# Mutations in a minibinder against an R3H domain-containing protein

The starting design was a helical minibinder of 84 residues that lay with its second and third helices against a largely helical face of its target, an R3H domain-containing protein from Candidatus Gottesmanbacteria. All structures and binding outcomes described here were computed, not measured.

Target sequence: MKKKSVSQTETVKETVDDLLKKLKVESTVSVEEVTTDEEIHYQINIESPETGLLIGYHGETINSLQLLLGVILYKKLGKWIRVIMDVGEYRKMREESIKEMVNRIILEVERTGQPVEMPYLSPLERRIVHMMLTEHKTLTSQSHGEGRDRRVTVKPR

Starting design: SEEPRRLKREVRRKVRRLERLIGELERRGPDSPEGAAALSFFQGALTLYQQQIRANPFDQEEDIPALRALIEQITVLIRFAEAQ

Computed backbone of the complex, before any changes:
């Protein structure tokens, strides 16, 4: 053994650093352990000049990298750990943008009575829409389709 | 059960598809710095997928979520590569 035990946070950081190095992406990585309501996750923040490459179309690439990291850590640690990977403040800005879009769509559906189909959203982003409509008295949301073609429609109940 | 074996075959199929797309991009050559960066990214990702499959058997029931995650991830990269 080279050293005493390495913290799980350090293991996550080393794994992300190695992943990004193998992907040939210049980056600076910070990892923070976050505890909420008896659950722990690791927030991974990446700064890179290659922001567009890491985020991809509507966040598909960063979400894919997050899943890959999860698999690598699962095999390394023998257990699943929850990780959230972000580049700059992409996820916060994206969430705010989706909430603004949903609010406009709610007003449009209320005015017209016609369903409105939203553009592509990731699974997490579709959940945001569904959560926003959960308590709405007259409107609802519904997912349709499969895979990349999966869409959310906002419509009267 | 047969489910881990079936999913692993699907992972291998998608890895071969990605490998073929990367080969096509390599022969064509990138026509921009952005294209070159994307190609390097795909080559690194392919290597990582191959390493994970070779280093780990992925043959147990508890591996099913990981296999499904790999399938989803590789599919995203295939679409990205096809758009190049």

From binder helix 2, F41 reached into a mostly hydrophobic patch formed by target L23, V25, L53, T61 and L65, while binder L48, Y49 and Q52 covered target K22, L23, L68 and I72. Helix 3 followed the target from E60 to K75, with a salt bridge near each end: binder D63 to target K75, and binder R79 to target E60.

Design 1. F41W, in binder helix 2, was predicted to be severely damaging. The phenylalanine had nestled among target L23, V25, L53, T61 and L65, and with tryptophan the binder could no longer be placed reliably on the target. The patch probably had too little room for the larger ring. The starting design remained the running best.

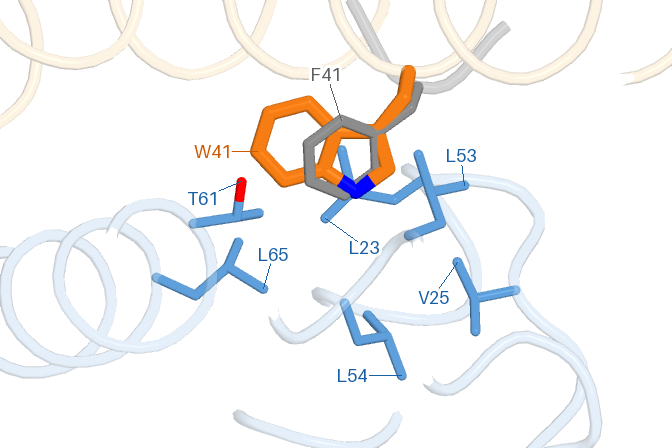
Binder mutation F41W, with the old side chain in gray, the new one in orange, and target L23, V25, L53, L54, T61 and L65 in blue. The close-ups each come from a single predicted structure, whose polar contacts are dashed; the text goes by what most predictions agree on, which may be fewer bonds.

Design 2. The prediction for E62W, early in binder helix 3, was that it would be very damaging. Binder E62 had hydrogen-bonded to target Y74 through its backbone, and the mutant gave no trustworthy bound arrangement. A backbone bond does not require glutamate, so the bulky aromatic group may have disturbed the way this end of the helix sat.

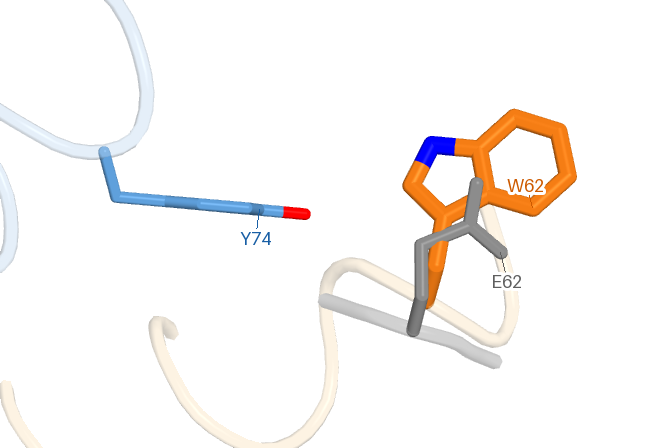
Binder mutation E62W beside target Y74.

Design 3. A66I, about a turn further along binder helix 3, was predicted to be highly damaging. The alanine had fitted against target V71, Y74 and W80, whereas the isoleucine version found no convincing position on the target. Where a methyl group already reaches its neighbours, a larger, branched side chain is likely to push the helices apart.

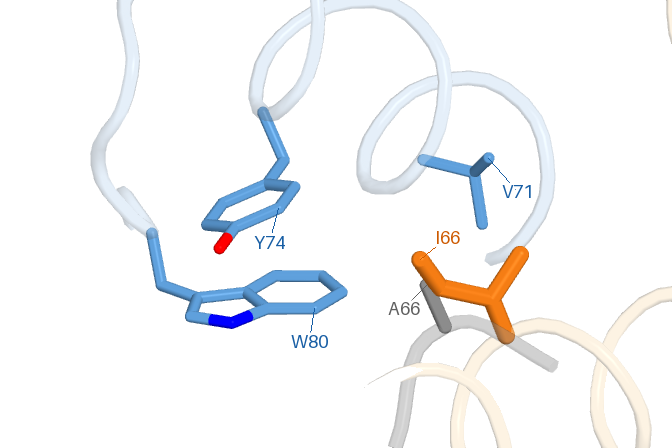
Binder mutation A66I with target V71, Y74 and W80.

Design 4. L77F, in binder helix 3, was predicted to be advantageous. The leucine had only grazed target S64, but the phenylalanine packed against target L65, and elsewhere binder Q51 gained a hydrogen bond to target K22. The ring presumably reached hydrophobic surface that leucine had left uncovered. This design became the running best.

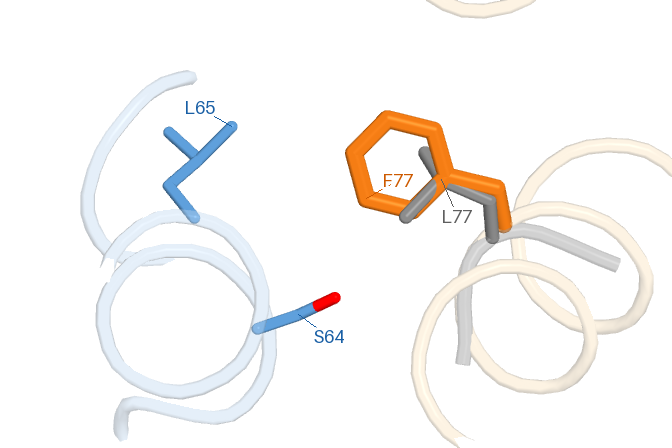
Binder mutation L77F with target S64 and L65.

Design 5. F41L was predicted to be tolerated, leaving matters about level. Leucine kept the contacts with target L23 and L53 but gave up V25, T61 and L65, and binder Q73 lost its hydrogen bond to the backbone of target L67. The patch seemed to accept a smaller hydrophobic residue much more readily than a larger one. The running best kept F41.

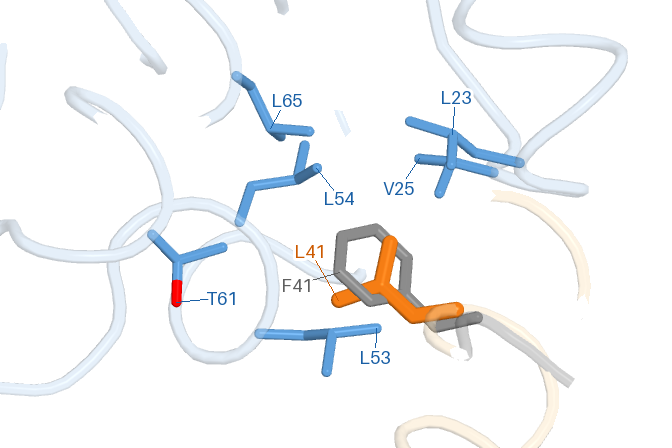
Binder mutation F41L among target L23, V25, L53, L54, T61 and L65.

Design 6. Together, Y49I in binder helix 2 and Q73K in helix 3 were predicted to be severely damaging. Binder Y49 had rested on target L68, and Q73 had lain against target S64, L67 and L68, hydrogen-bonding to the backbone of both leucines. No dependable complex emerged for the mutant. Losing the aromatic ring or burying a charge among leucines could each have been responsible, and neither mutation was kept.

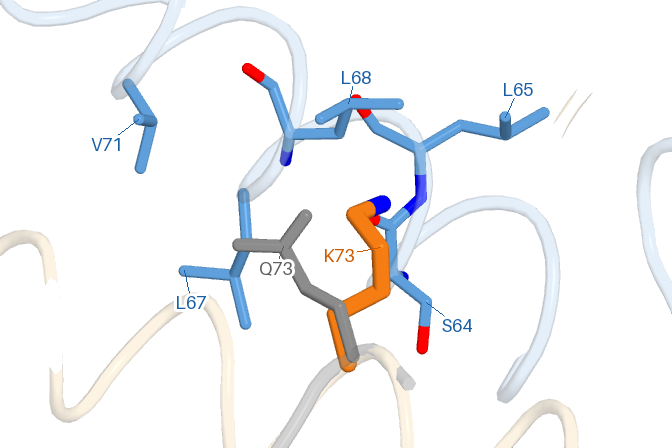
Binder mutation Q73K with target S64, L65, L67, L68 and V71.

Design 7. The combination of A45I in binder helix 2 and F80M in helix 3 came out as advantageous in the prediction. Isoleucine packed against target L23, which alanine had scarcely reached, while methionine gave up the phenylalanine's contact with target L53 and only brushed T61. Binder F77 picked up target S64 as binder V76 lost it, and binder Q51 went from hydrogen-bonding with target K22 to resting against it. Filling the space beside target L23 is a plausible source of the gain, but neither mutation was tried alone. Both were carried into the running best.

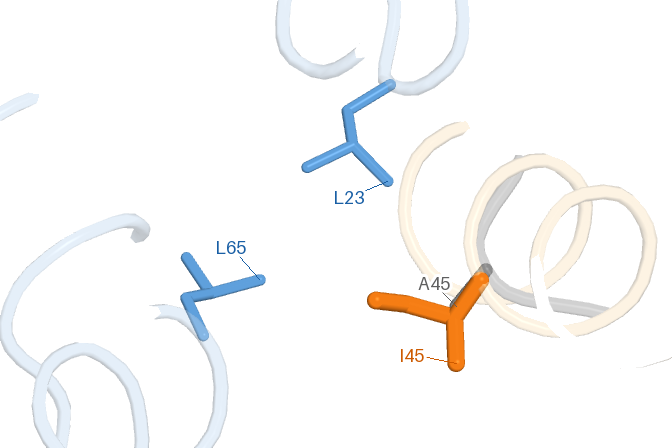
Binder mutation A45I with target L23 and L65.

Design 8. Q51E, in binder helix 2, was predicted to be tolerated but brought no gain. The glutamate stayed against target K22 and added a salt bridge to it. Surface ion pairs often repay little more than the cost of displacing water from their charges, which may have been the case here. The running best retained Q51.

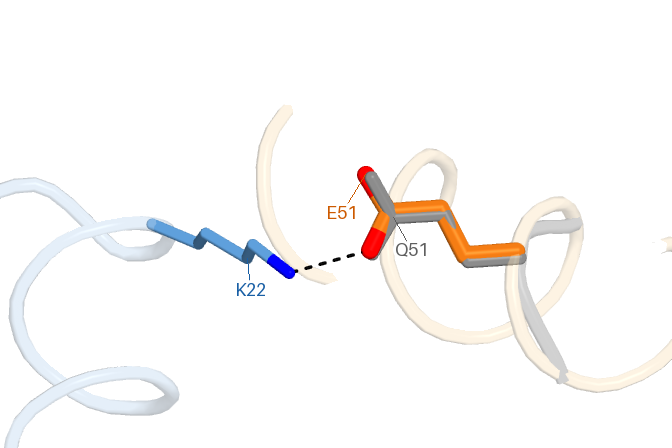
Binder mutation Q51E beside target K22.

Design 9. For E62I, the predicted effect was strongly damaging. The backbone hydrogen bond to target Y74 disappeared, leaving only a glancing contact. Further away, binder Q51 came off target K22, and the salt bridge from binder R79 to target E60 broke. Changes at both ends of helix 3 suggested that it had shifted, perhaps because isoleucine, like tryptophan, was too bulky and nonpolar for this position.

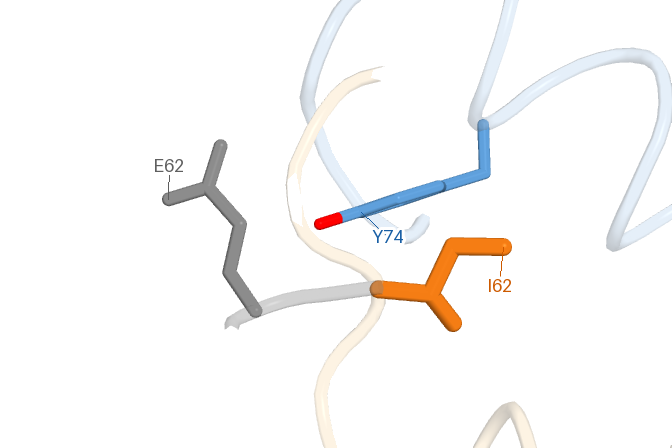
Binder mutation E62I beside target Y74.

Design 10. Q52L, in binder helix 2, was tolerated in the prediction, with no real change. Leucine lay against target I72 just as glutamine had, and binder Q51 lost its contact with target K22. The more hydrophobic side chain found no additional partner, and it was not carried forward.

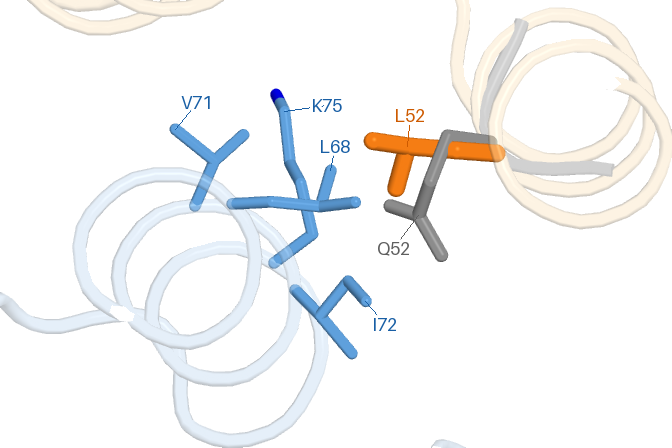
Binder mutation Q52L with target L68, V71, I72 and K75.

Design 11. E62D was predicted to be tolerated, on a par with the running best. Aspartate preserved the backbone hydrogen bond to target Y74. Set beside the tryptophan and isoleucine results, this suggested that acidic or polar character mattered more here than exact length, and acidic residues do generally suit the first turn of a helix. Binder E62 stayed.

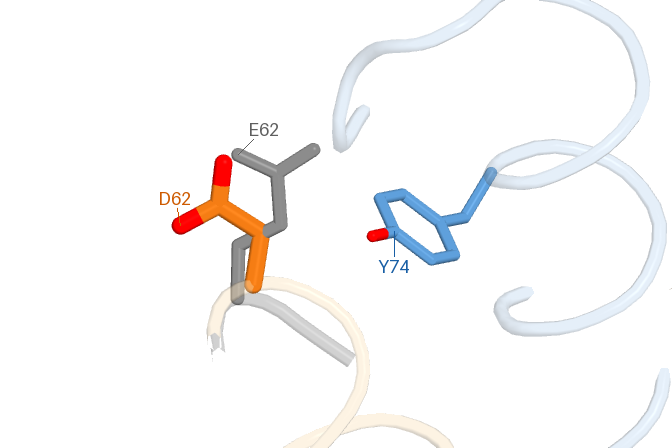
Binder mutation E62D beside target Y74.

Design 12. Pairing D63E with F77W, both in binder helix 3, was predicted to be damaging. Binder E63 kept the salt bridge to target K75 but leaned on target Y74 where aspartate had hydrogen-bonded to it. Binder W77 added target T61 to the existing contacts with S64 and L65. Meanwhile binder E62 lost its backbone bond to target Y74, binder A66 left target V71, and binder Q51 left target K22. Either enlarged side chain might have displaced the helix, and both were dropped.

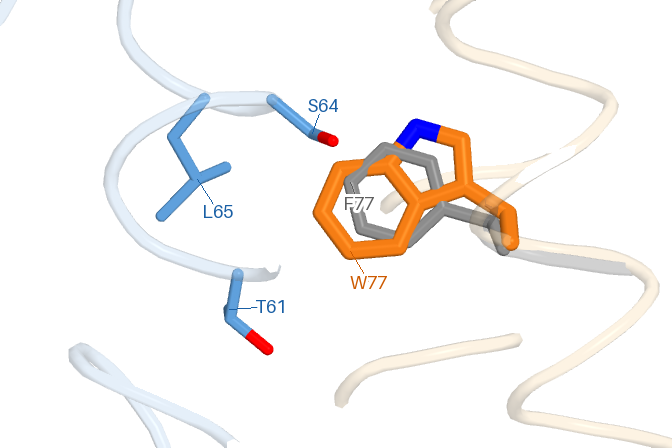
Binder mutation F77W with target T61, S64 and L65.

Design 13. Q73A, midway along binder helix 3, was predicted to be advantageous. It removed the glutamine's packing on target L67 and L68 and its hydrogen bonds to their backbone, leaving an alanine against target S64. In exchange, binder E72, V76 and M80 settled onto target L67, S64 and T61 respectively, although binder Q51 lost target K22. The small residue apparently let the helices fit more closely, which outweighed the lost bonds. This became the running best.

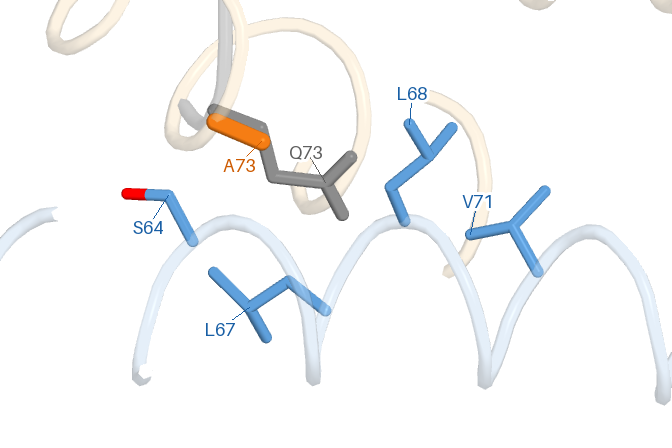
Binder mutation Q73A with target S64, L67, L68 and V71.

Design 14. A38T, in binder helix 2, was predicted to be tolerated and essentially neutral. Alanine and threonine both merely skimmed target L53, so the interface hardly changed, and the mutation was not kept.

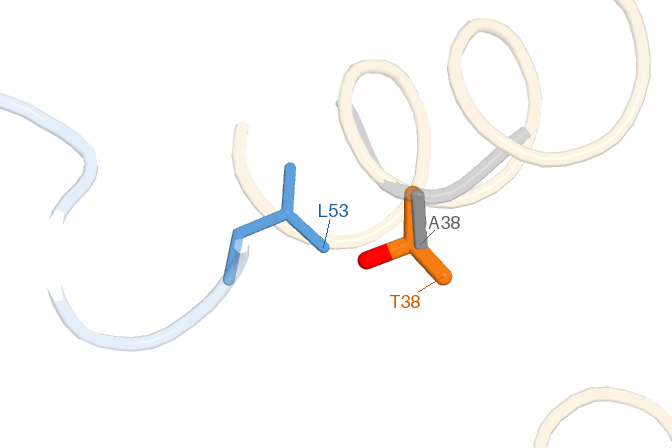
Binder mutation A38T near target L53.

Design 15. L70F and E72I, made together in binder helix 3, were predicted to be tolerated without benefit. Binder F70 kept target V71 and also reached L68, while binder I72 lay on target L67 as the glutamate had. Binder L48 lost its own contact with target L68, so the ring may simply have taken over surface that was already covered. The running best was unchanged.

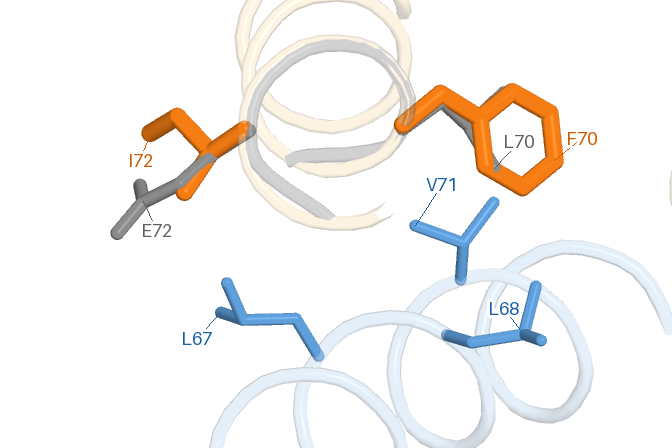
Binder mutations L70F and E72I with target L67, L68 and V71.

Design 16. Q52V with D63I made little predicted difference and was tolerated. Valine stayed on target I72 and made a backbone hydrogen bond to target K75. Isoleucine had no lasting contact, forfeiting the aspartate's hydrogen bond to target Y74 and salt bridge to K75. Binder N56 also left target K75, and binder A66 left target Y74. Binder E62 traded its backbone bond to target Y74 for packing on that ring and a hydrogen bond to target W80. The new interactions may have offset the losses, but neither mutation was carried forward.

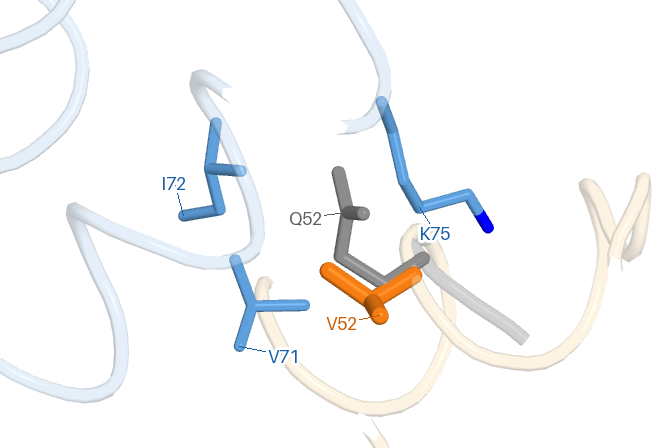
Binder mutation Q52V with target V71, I72 and K75.

Design 17. T75D, in binder helix 3, was predicted to be tolerated, with no appreciable effect. Neither residue made a persistent contact with the target, which probably explains why the added charge mattered so little. The running best kept T75.

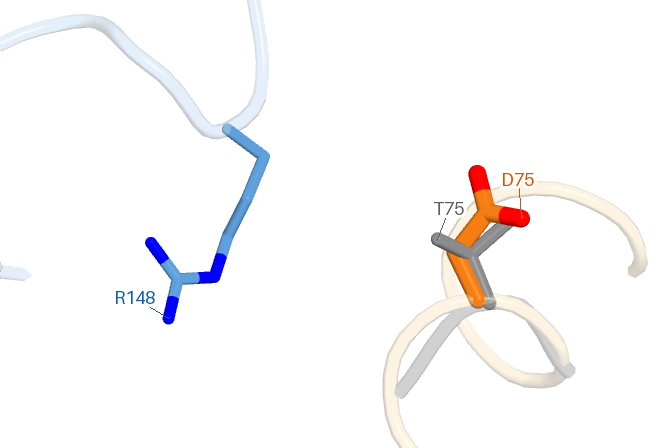
Binder mutation T75D with target R148.

The best design overall was design 13, which carried A45I, Q73A, L77F and F80M. It was predicted to be far better than the starting design, and its interface was modelled with confidence.

Final design: SEEPRRLKREVRRKVRRLERLIGELERRGPDSPEGAAALSFFQGILTLYQQQIRANPFDQEEDIPALRALIEAITVFIRMAEAQ

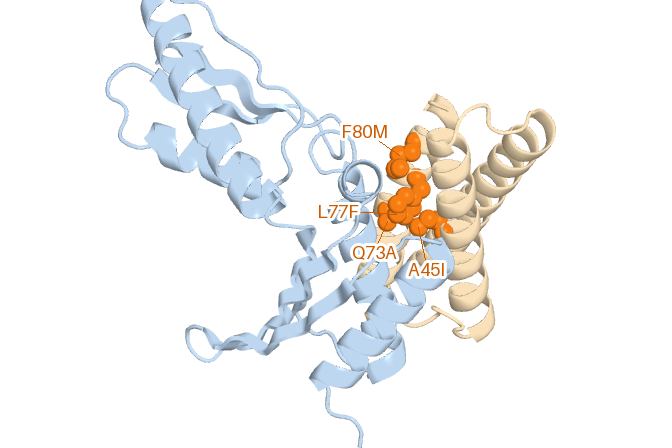
The whole final complex, with the target in pale blue, the binder in pale orange, and the side chains that differ from the start as orange spheres.

Against this target, the predictions favored a hydrophobic face with side chains sized to the available space. On binder helix 2, that meant phenylalanine or leucine at 41 for the patch around target L23 and L53, with L48 and Y49 covering target L68. Isoleucine at binder 45, against target L23, was favored jointly with methionine at 80. On helix 3, the predictions preferred alanine at 66 and 73, where the target helix appeared to pass close by, and phenylalanine at 77 to reach target L65.

At the edge of the interface, they favored an acidic residue at binder 62. The salt bridges from binder D63 and R79 remained in the best design, although the first could be given up when Q52V accompanied the change, and an extra one to target K22 brought no predicted gain. The binder residues to avoid were tryptophan at 41, tryptophan or isoleucine at 62, and isoleucine at 66, along with the combinations of Y49I with Q73K and D63E with F77W.